# Shaping a minibinder against a plant GrpE homolog

The target, a GrpE protein homolog from flowering plants (Mesangiospermae), possibly one domain of it: MLQNFAKSLLDVADNLERASSVVKESFSKIDASKDSVGAVPLLKTLLEGVEMTEKLLLEVFRKFGVEKYDPTNEQFDPHRHHAVFQIPDASKPPGTVAVVLKPGYMLYNRIIRPAEVGEQQ

The starting design, a 94-residue minibinder: GDDEDEDEEAEAAALNAELRKEVNFIIKSLAQIIDALDDGDLKSLKKIAKGVEKAAKAMEKAIEKIPDKDIADLFEFVFNVAIDFVEILEEYAQ

Structure prediction before any mutation:
């Protein structure tokens, strides 16, 4: 099923991006002086390989007409956006997308995953 | 060898070599899977994914030998991210 496969690939892209952030934070906690095997350089090499793979996957996505979109500052639209929470007291007009937590994806002009957003109250 | 100190250094060097081999194989396999996806070559994609599954078992055993727990845990985390990627693409190829 095209929709199920596209959704799984988008989840992979999200997981790769989130993993990169978590790994960079976790690296700050590693004591490289305890690396008696020389594993840390190999770990960095593996991470760089995973990050490059994500970039290549997104290029394949674009070739097939799958594009990421960021609706920050757009008017909230329940057909394109999924509001996870609302933000009071922001500087933006009520009913706008104040923050994007997870980007949306389109197949040509059709939404295949709505953006997950924080809506201005 | 006969000397315990030299045996320990040899074991660390052997572990480094095994980790290096599996890391290089995984990275090469990831690039090849993307090329296969781009080409629509699902048979090659599935074959590459099977090779990664075998390498994953070897890598898990090697990671368990890493003395520092924090390093081993992070290595396993990054490795599992790569494996999850391959598994999802293999599912597509079926």

The site is a largely nonpolar surface on target helices running from L2 to F27 and from A39 to K63, together with the loop between them. The binder meets it mainly through helices 1 and 3. All structures and binding effects here are computed, and only experiments could confirm them.

Each step mutates the current lead, initially the starting design. Mutations always refer to the binder, and target residues are identified as such.

## 1. R20N/I27F

In helix 1, R20 rests on target L42, and I27 on target T45, L46 and G49. With R20N/I27F, the prediction is essentially unchanged. N20 keeps the leucine contact, while F27 trades target L46 for E48 and M52. The ring seems to redistribute the packing without improving it.

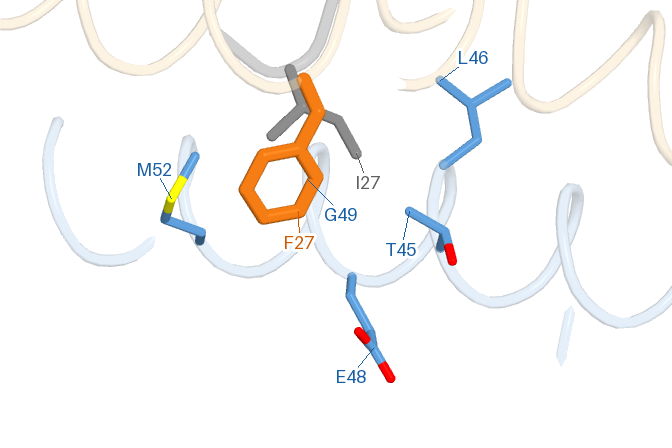
I27F near target T45, L46, E48, G49 and M52, with the old side chain gray, the new one orange and target residues blue. Dashes in these pictures mark polar contacts in a single prediction; the discussion ignores those that don't recur across predictions.

## 2. A12L/P67V

A12 in helix 1 grazes target S36 and V37, and the loop residue P67 lies against that same valine. A12L/P67V scores level with the current lead. L12 settles onto both target residues, but V67 makes no lasting contact, so the changes may cancel.

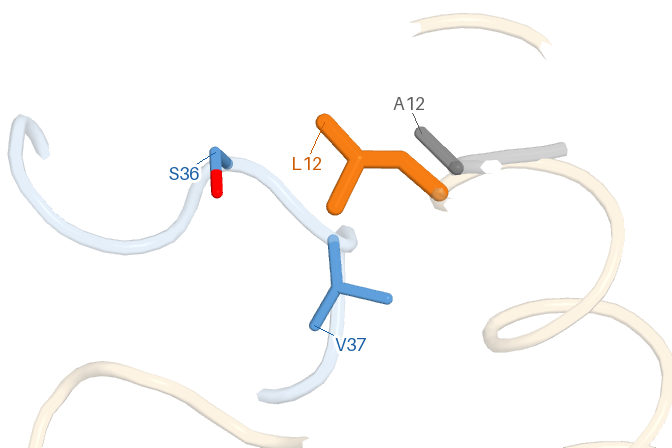
A12L beside target S36 and V37.

## 3. I71L/F77I

In helix 3, I71 touches target I30, D35 and V40, while F77 covers target A19, V22 and V23. I71L/F77I comes out ahead in the prediction and becomes the current lead. L71 now meets target A39, V40 and L43, and I77 retains target A19 and V23. Binder V78 and V81 also reach target V50 and N15, respectively. Helix 3 may sit better with these aliphatic side chains, though neither mutation can be credited alone.

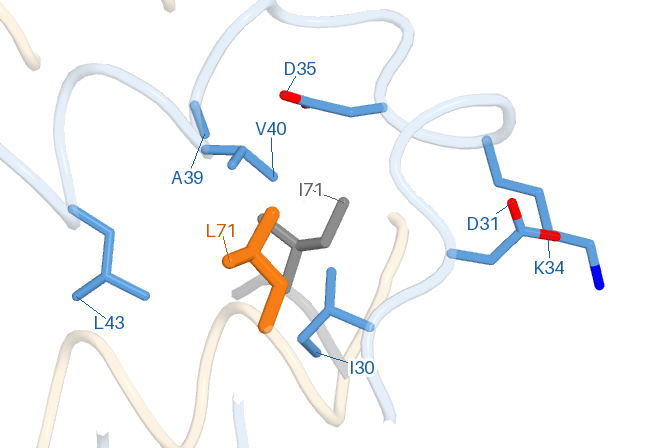
I71L among target I30, D35, A39, V40 and L43.

## 4. A12V/D70I

A12 now rests on target V37, and D70 in helix 3 only brushes target I30. The calculation has no clear preference between A12V/D70I and the current lead. V12 skims target S36 and V37, and I70 finds no steady partner. Extra hydrophobicity probably offers little where it is not buried.

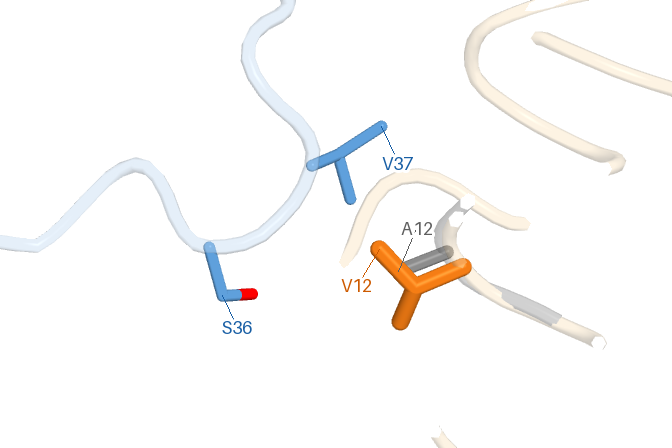
A12V next to target S36 and V37.

## 5. I34F/Y92L

I34 in helix 1 lies on target T53, L56 and L57, and Y92 in helix 3 on target F5. By the model, I34F/Y92L is about as likely to bind as the current lead. F34 adds target V60, and L92 adds target S8 and L9, but binder I27 and L30 lose touch with target G49 and T53, respectively. Wider coverage here may be offset farther along helix 1.

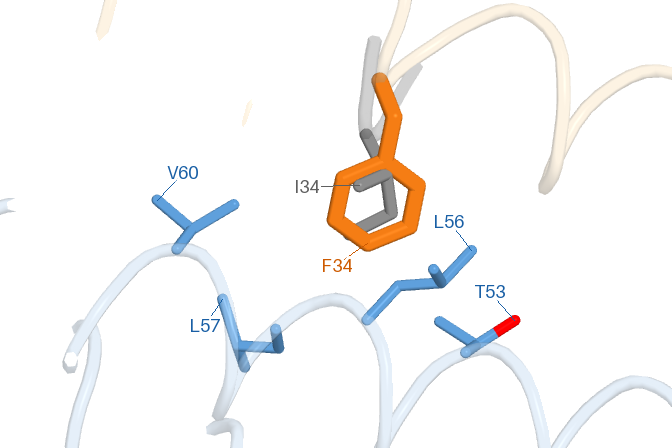
I34F against target T53, L56, L57 and V60.

## 6. V23F/V81Q

Binder V23 in helix 1 contacts target T45 and L46, while V81 in helix 3 contacts target N15, L16 and A19. V23F/V81Q is disfavored by the calculation. F23 extends to target L42, whereas Q81 gives up target L16. A polar amide may suit that nonpolar patch poorly, or the new ring may crowd its surroundings.

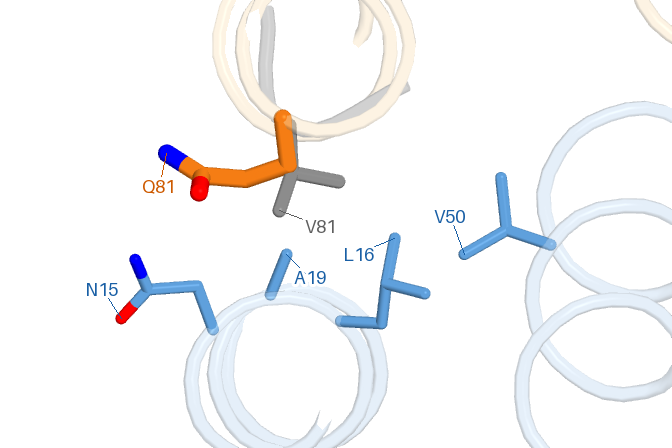
V81Q near target N15, L16, A19 and V50.

## 7. L15Y/M59S

L15 in helix 1 leans on target V37, and M59 in helix 2 has slight contact with target L46. L15Y/M59S brings neither a predicted gain nor a loss. Both new residues lack stable target contacts, but binder L19, I66 and F79 engage target L42, A39 and L46, respectively, perhaps compensating.

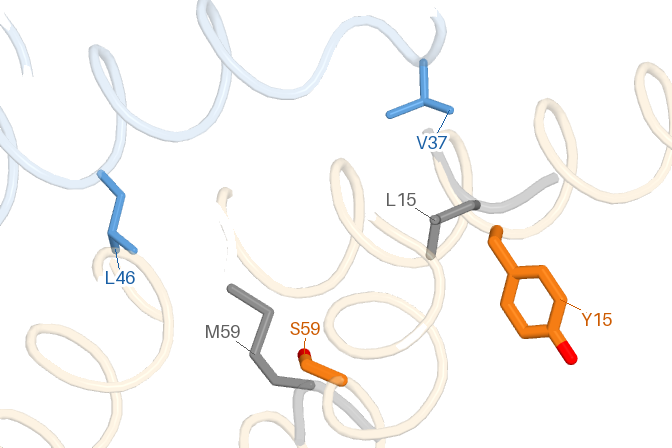
L15Y and M59S with target V37 and L46.

## 8. N16P/L37I

In helix 1, N16 hydrogen-bonds to the backbone of target V37 and G38, and L37 touches target F5. N16P/L37I is inferior by the score. P16 loses the hydrogen bonds, and I37 moves from target F5 to L9. Proline cannot replace the asparagine amide and tends to distort helices, making it a plausible cause, although the shift at 37 may contribute.

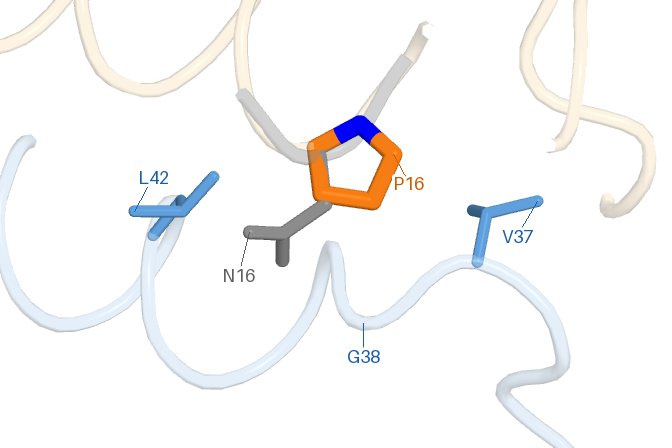
N16P beside target V37, G38 and L42.

## 9. L37A/F85L

L37 sits against target F5, and F85 in helix 3 spans target V12 and T53. L37A/F85L comes out behind in the prediction. A37 no longer holds a target contact, and L85 keeps only target V12. Both side chains shrink with nothing gained elsewhere, which suggests that this region needs nonpolar bulk.

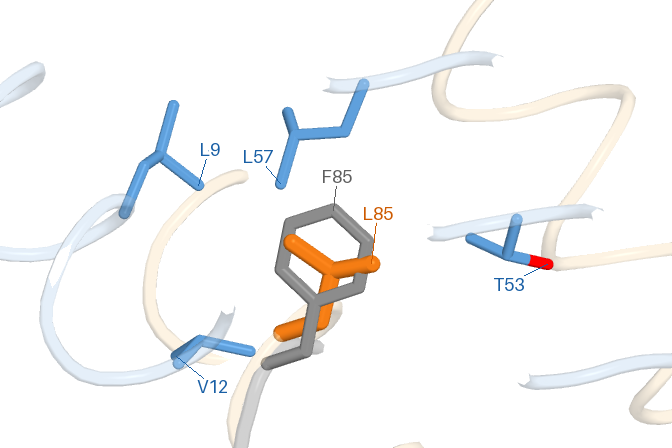
F85L among target L9, V12, T53 and L57.

## 10. D68N/L74I

The loop residue D68 grazes target I30, while L74 in helix 3 nestles among target V23, S26, I30 and L43. D68N/L74I gives a predicted loss. N68 brushes target K34 and I74 keeps the same partners, so the direct contacts explain little. Isoleucine's branch near the backbone may disturb its neighbors, since binder L71 and V78 lose target L43 and V50, respectively.

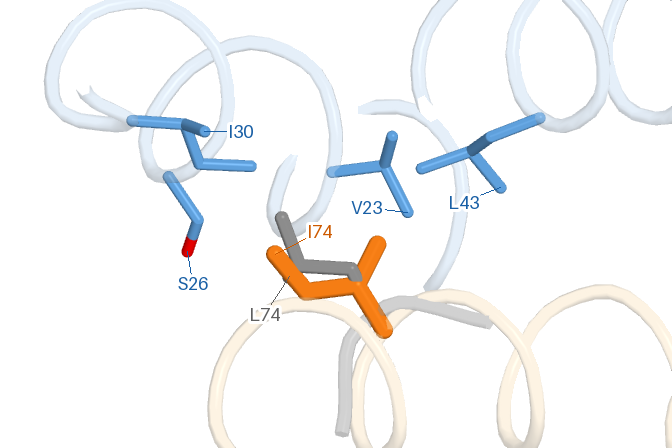
I74 after the L74I mutation, among target V23, S26, I30 and L43.

## 11. I77G/L89Q

Along helix 3, I77 touches target A19 and V23, and L89 touches target F5. By the model, I77G/L89Q is less likely to bind. G77 makes no steady contact, and Q89 only skims target L9. Glycine may loosen the helix, while glutamine removes a hydrophobic partner for the target's phenylalanine, and either could account for the result.

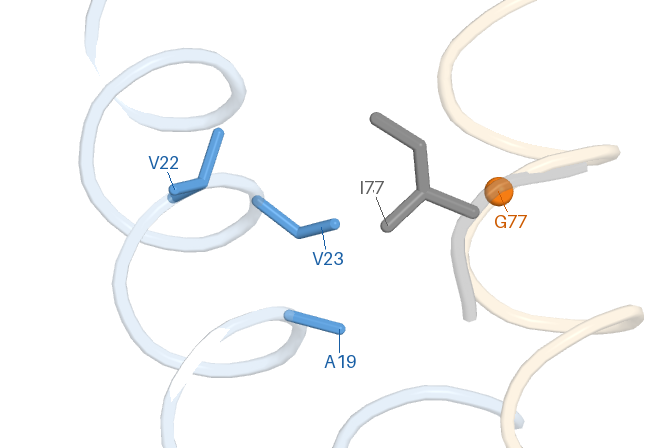
I77G opposite target A19, V22 and V23.

## 12. L30N/L71Y

Binder L30 in helix 1 rests on target T53, and L71 on target A39, V40 and L43. L30N/L71Y comes out far behind in the prediction. N30 still reaches the threonine. Y71 turns toward target I30, D35 and V40 and hydrogen-bonds to the backbone of target D31. That bond apparently cannot repay the cost of a polar residue at 30, a bulky ring at 71, or both.

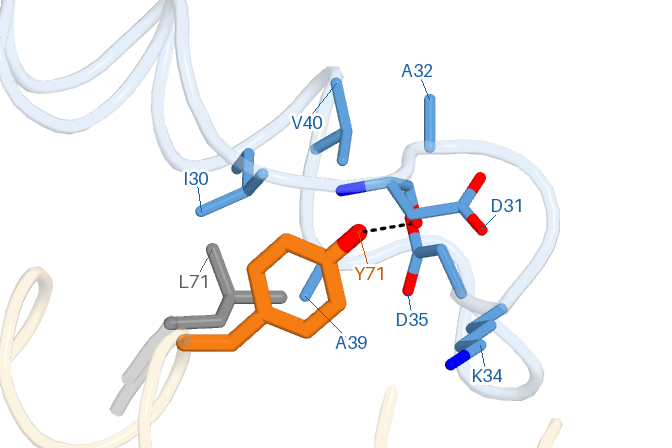
L71Y near target I30, D31, D35, A39 and V40.

## 13. D38F/I77N

D38 in helix 1 touches target V60 and forms a salt bridge with target K63, while I77 lies on target A19 and V23. D38F/I77N leaves the score about where it was. F38 packs against target V60 and K63, with a backbone hydrogen bond to the lysine, and N77 barely reaches target V23. Unless the effects cancel, both the salt bridge and the packing at 77 seem dispensable. This points to glycine itself or L89Q in step 11.

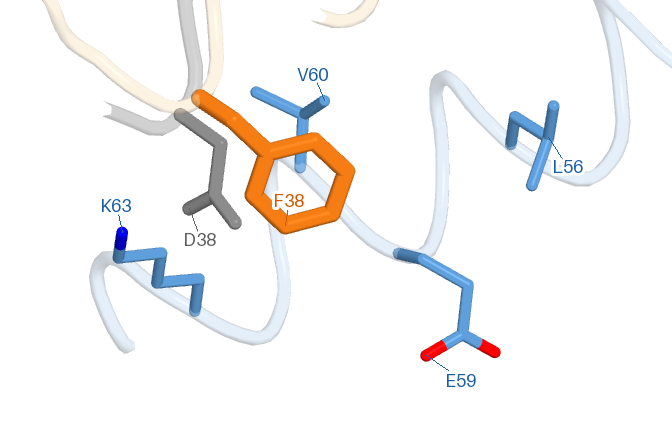
D38F beside target L56, E59, V60 and K63.

## 14. L19R/D68R

L19 in helix 1 lightly contacts target V37, A39 and L42, and D68 lightly contacts target I30. L19R/D68R produces a large predicted loss. R19 lies on target L42, and R68 grazes target I30 and A39. Binder L15 and N16 lose their packing on target V37, and N16 loses its bond to target G38. Long, charged side chains may unsettle the grip on the target loop.

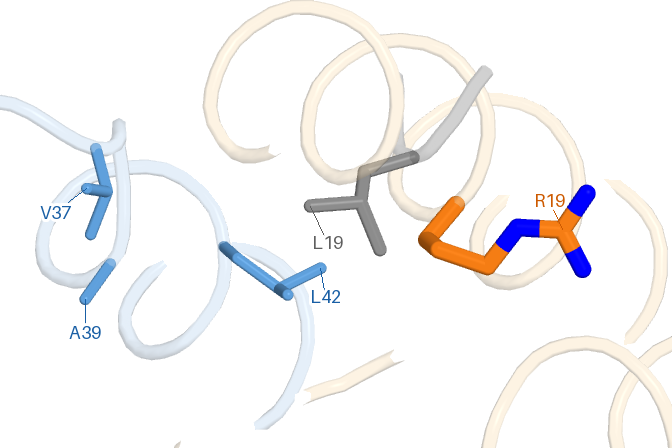
L19R near target V37, A39 and L42.

## 15. L19A/L30V

L19 borders target V37, A39 and L42, while L30 meets target T53. L19A/L30V is strongly disfavored by the calculation. The binder shifts position: A19 touches target L42, V30 moves to target L56, and binder L15 and N16 no longer pack on target V37. Together with steps 12 and 14, this suggests that these leucines help seat helix 1, although neither is ever changed alone.

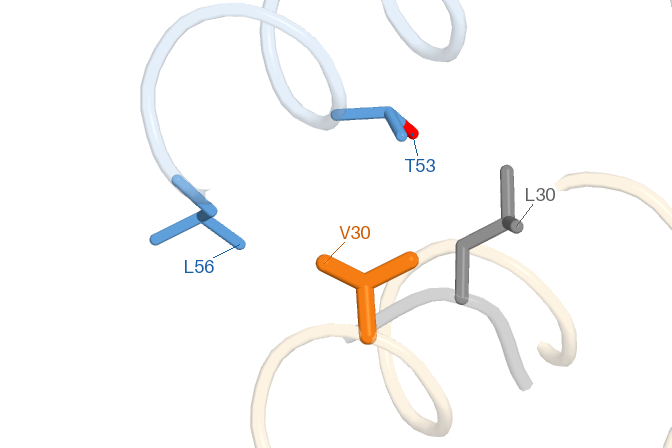
L30V with target T53 and L56.

## 16. E4L/V78L

E4 in helix 1 has no steady target contact, and V78 in helix 3 touches target V23, L46 and V50. E4L/V78L is superior by the score and becomes the current lead. L4 remains out of contact, while L78 keeps valine's partners and adds target A19 and L47. Better filling between the target helices is the likeliest explanation, though an indirect effect of E4L cannot be excluded.

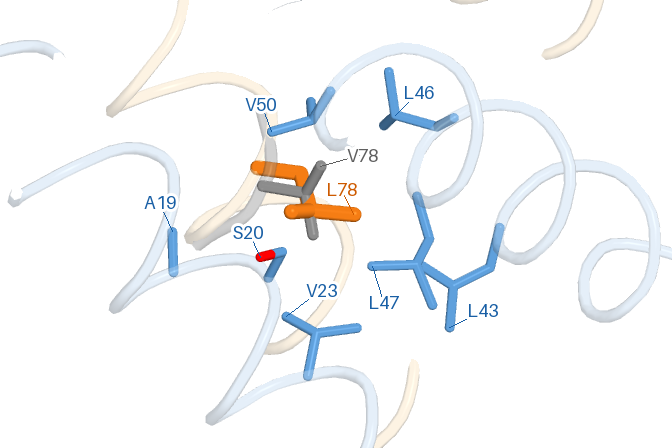
V78L among target A19, V23, L46, L47 and V50.

## 17. L71I/V81A

L71 now contacts target V40 and L43, and V81 contacts target N15, L16 and A19. L71I/V81A ties, roughly, with the current lead in the prediction. I71 returns to target I30, D35 and V40, and A81 just grazes valine's former partners. A small residue seems acceptable at 81, so lost packing there is unlikely to explain step 6 by itself.

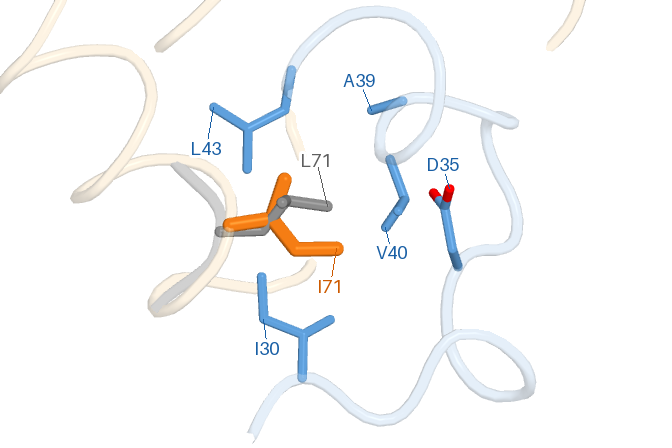
L71I near target I30, D35, A39, V40 and L43.

## 18. D38S/L71I

D38 touches target V60 and pairs with target K63, while L71 rests on target V40 and L43. D38S/L71I makes no appreciable difference to the calculation. S38 hydrogen-bonds to the lysine in place of the salt bridge, and I71 again meets target I30, D35 and V40. In this background, leucine and isoleucine appear interchangeable at 71.

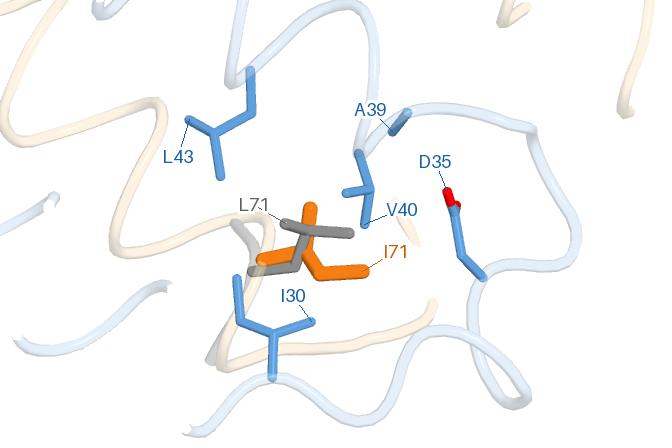
L71I with target I30, D35, V40 and L43.

## What the target asks of a binder

The best design is the lead from step 16, which carries E4L/I71L/F77I/V78L and has a confidently predicted interface.

Its sequence: GDDLDEDEEAEAAALNAELRKEVNFIIKSLAQIIDALDDGDLKSLKKIAKGVEKAAKAMEKAIEKIPDKDLADLFEILFNVAIDFVEILEEYAQ

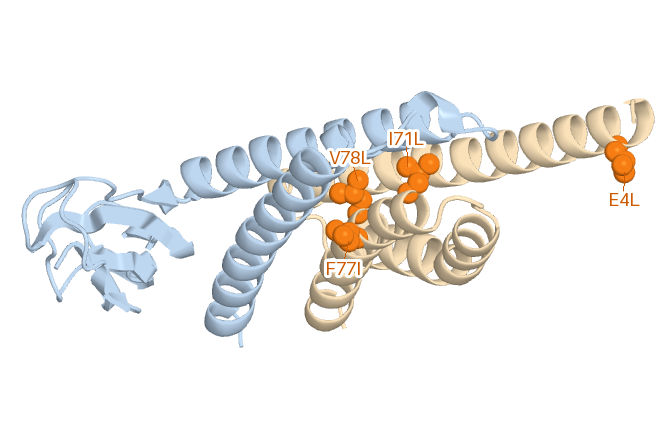
The final complex, with the target pale blue, the binder pale orange and side chains that differ from the start as orange spheres.

The predictions favor a continuous hydrophobic face on binder helix 3, although paired mutations make each positional preference an inference. Leucine suits 74 and 78, where it bridges the target helices. F75 covers target A39, L42, L43 and L46, and F85 and L89 supply bulk against target V12, T53 and F5. Position 71 takes leucine or isoleucine, 77 does well with isoleucine but tolerates asparagine, and 81 accepts valine or alanine.

On binder helix 1, the predictions favor keeping N16 for its hydrogen bonds to the target loop, along with leucines at 19, 30 and 37. Positions 27 and 34 accept isoleucine or phenylalanine. Position 38 can meet target K63 without carrying a charge, and larger hydrophobic residues at 12 and 70 show no predicted benefit.

The changes to avoid are those found in disfavored designs: proline or glycine within the contact helices, arginines at 19 and 68, tyrosine at 71, isoleucine at 74, phenylalanine at 23, polar amides at 30, 81 or 89, and smaller side chains at 19, 30, 37 or 85. Above all, the predictions favor nonpolar side chains that fill the space between the target helices while preserving the hold on the loop.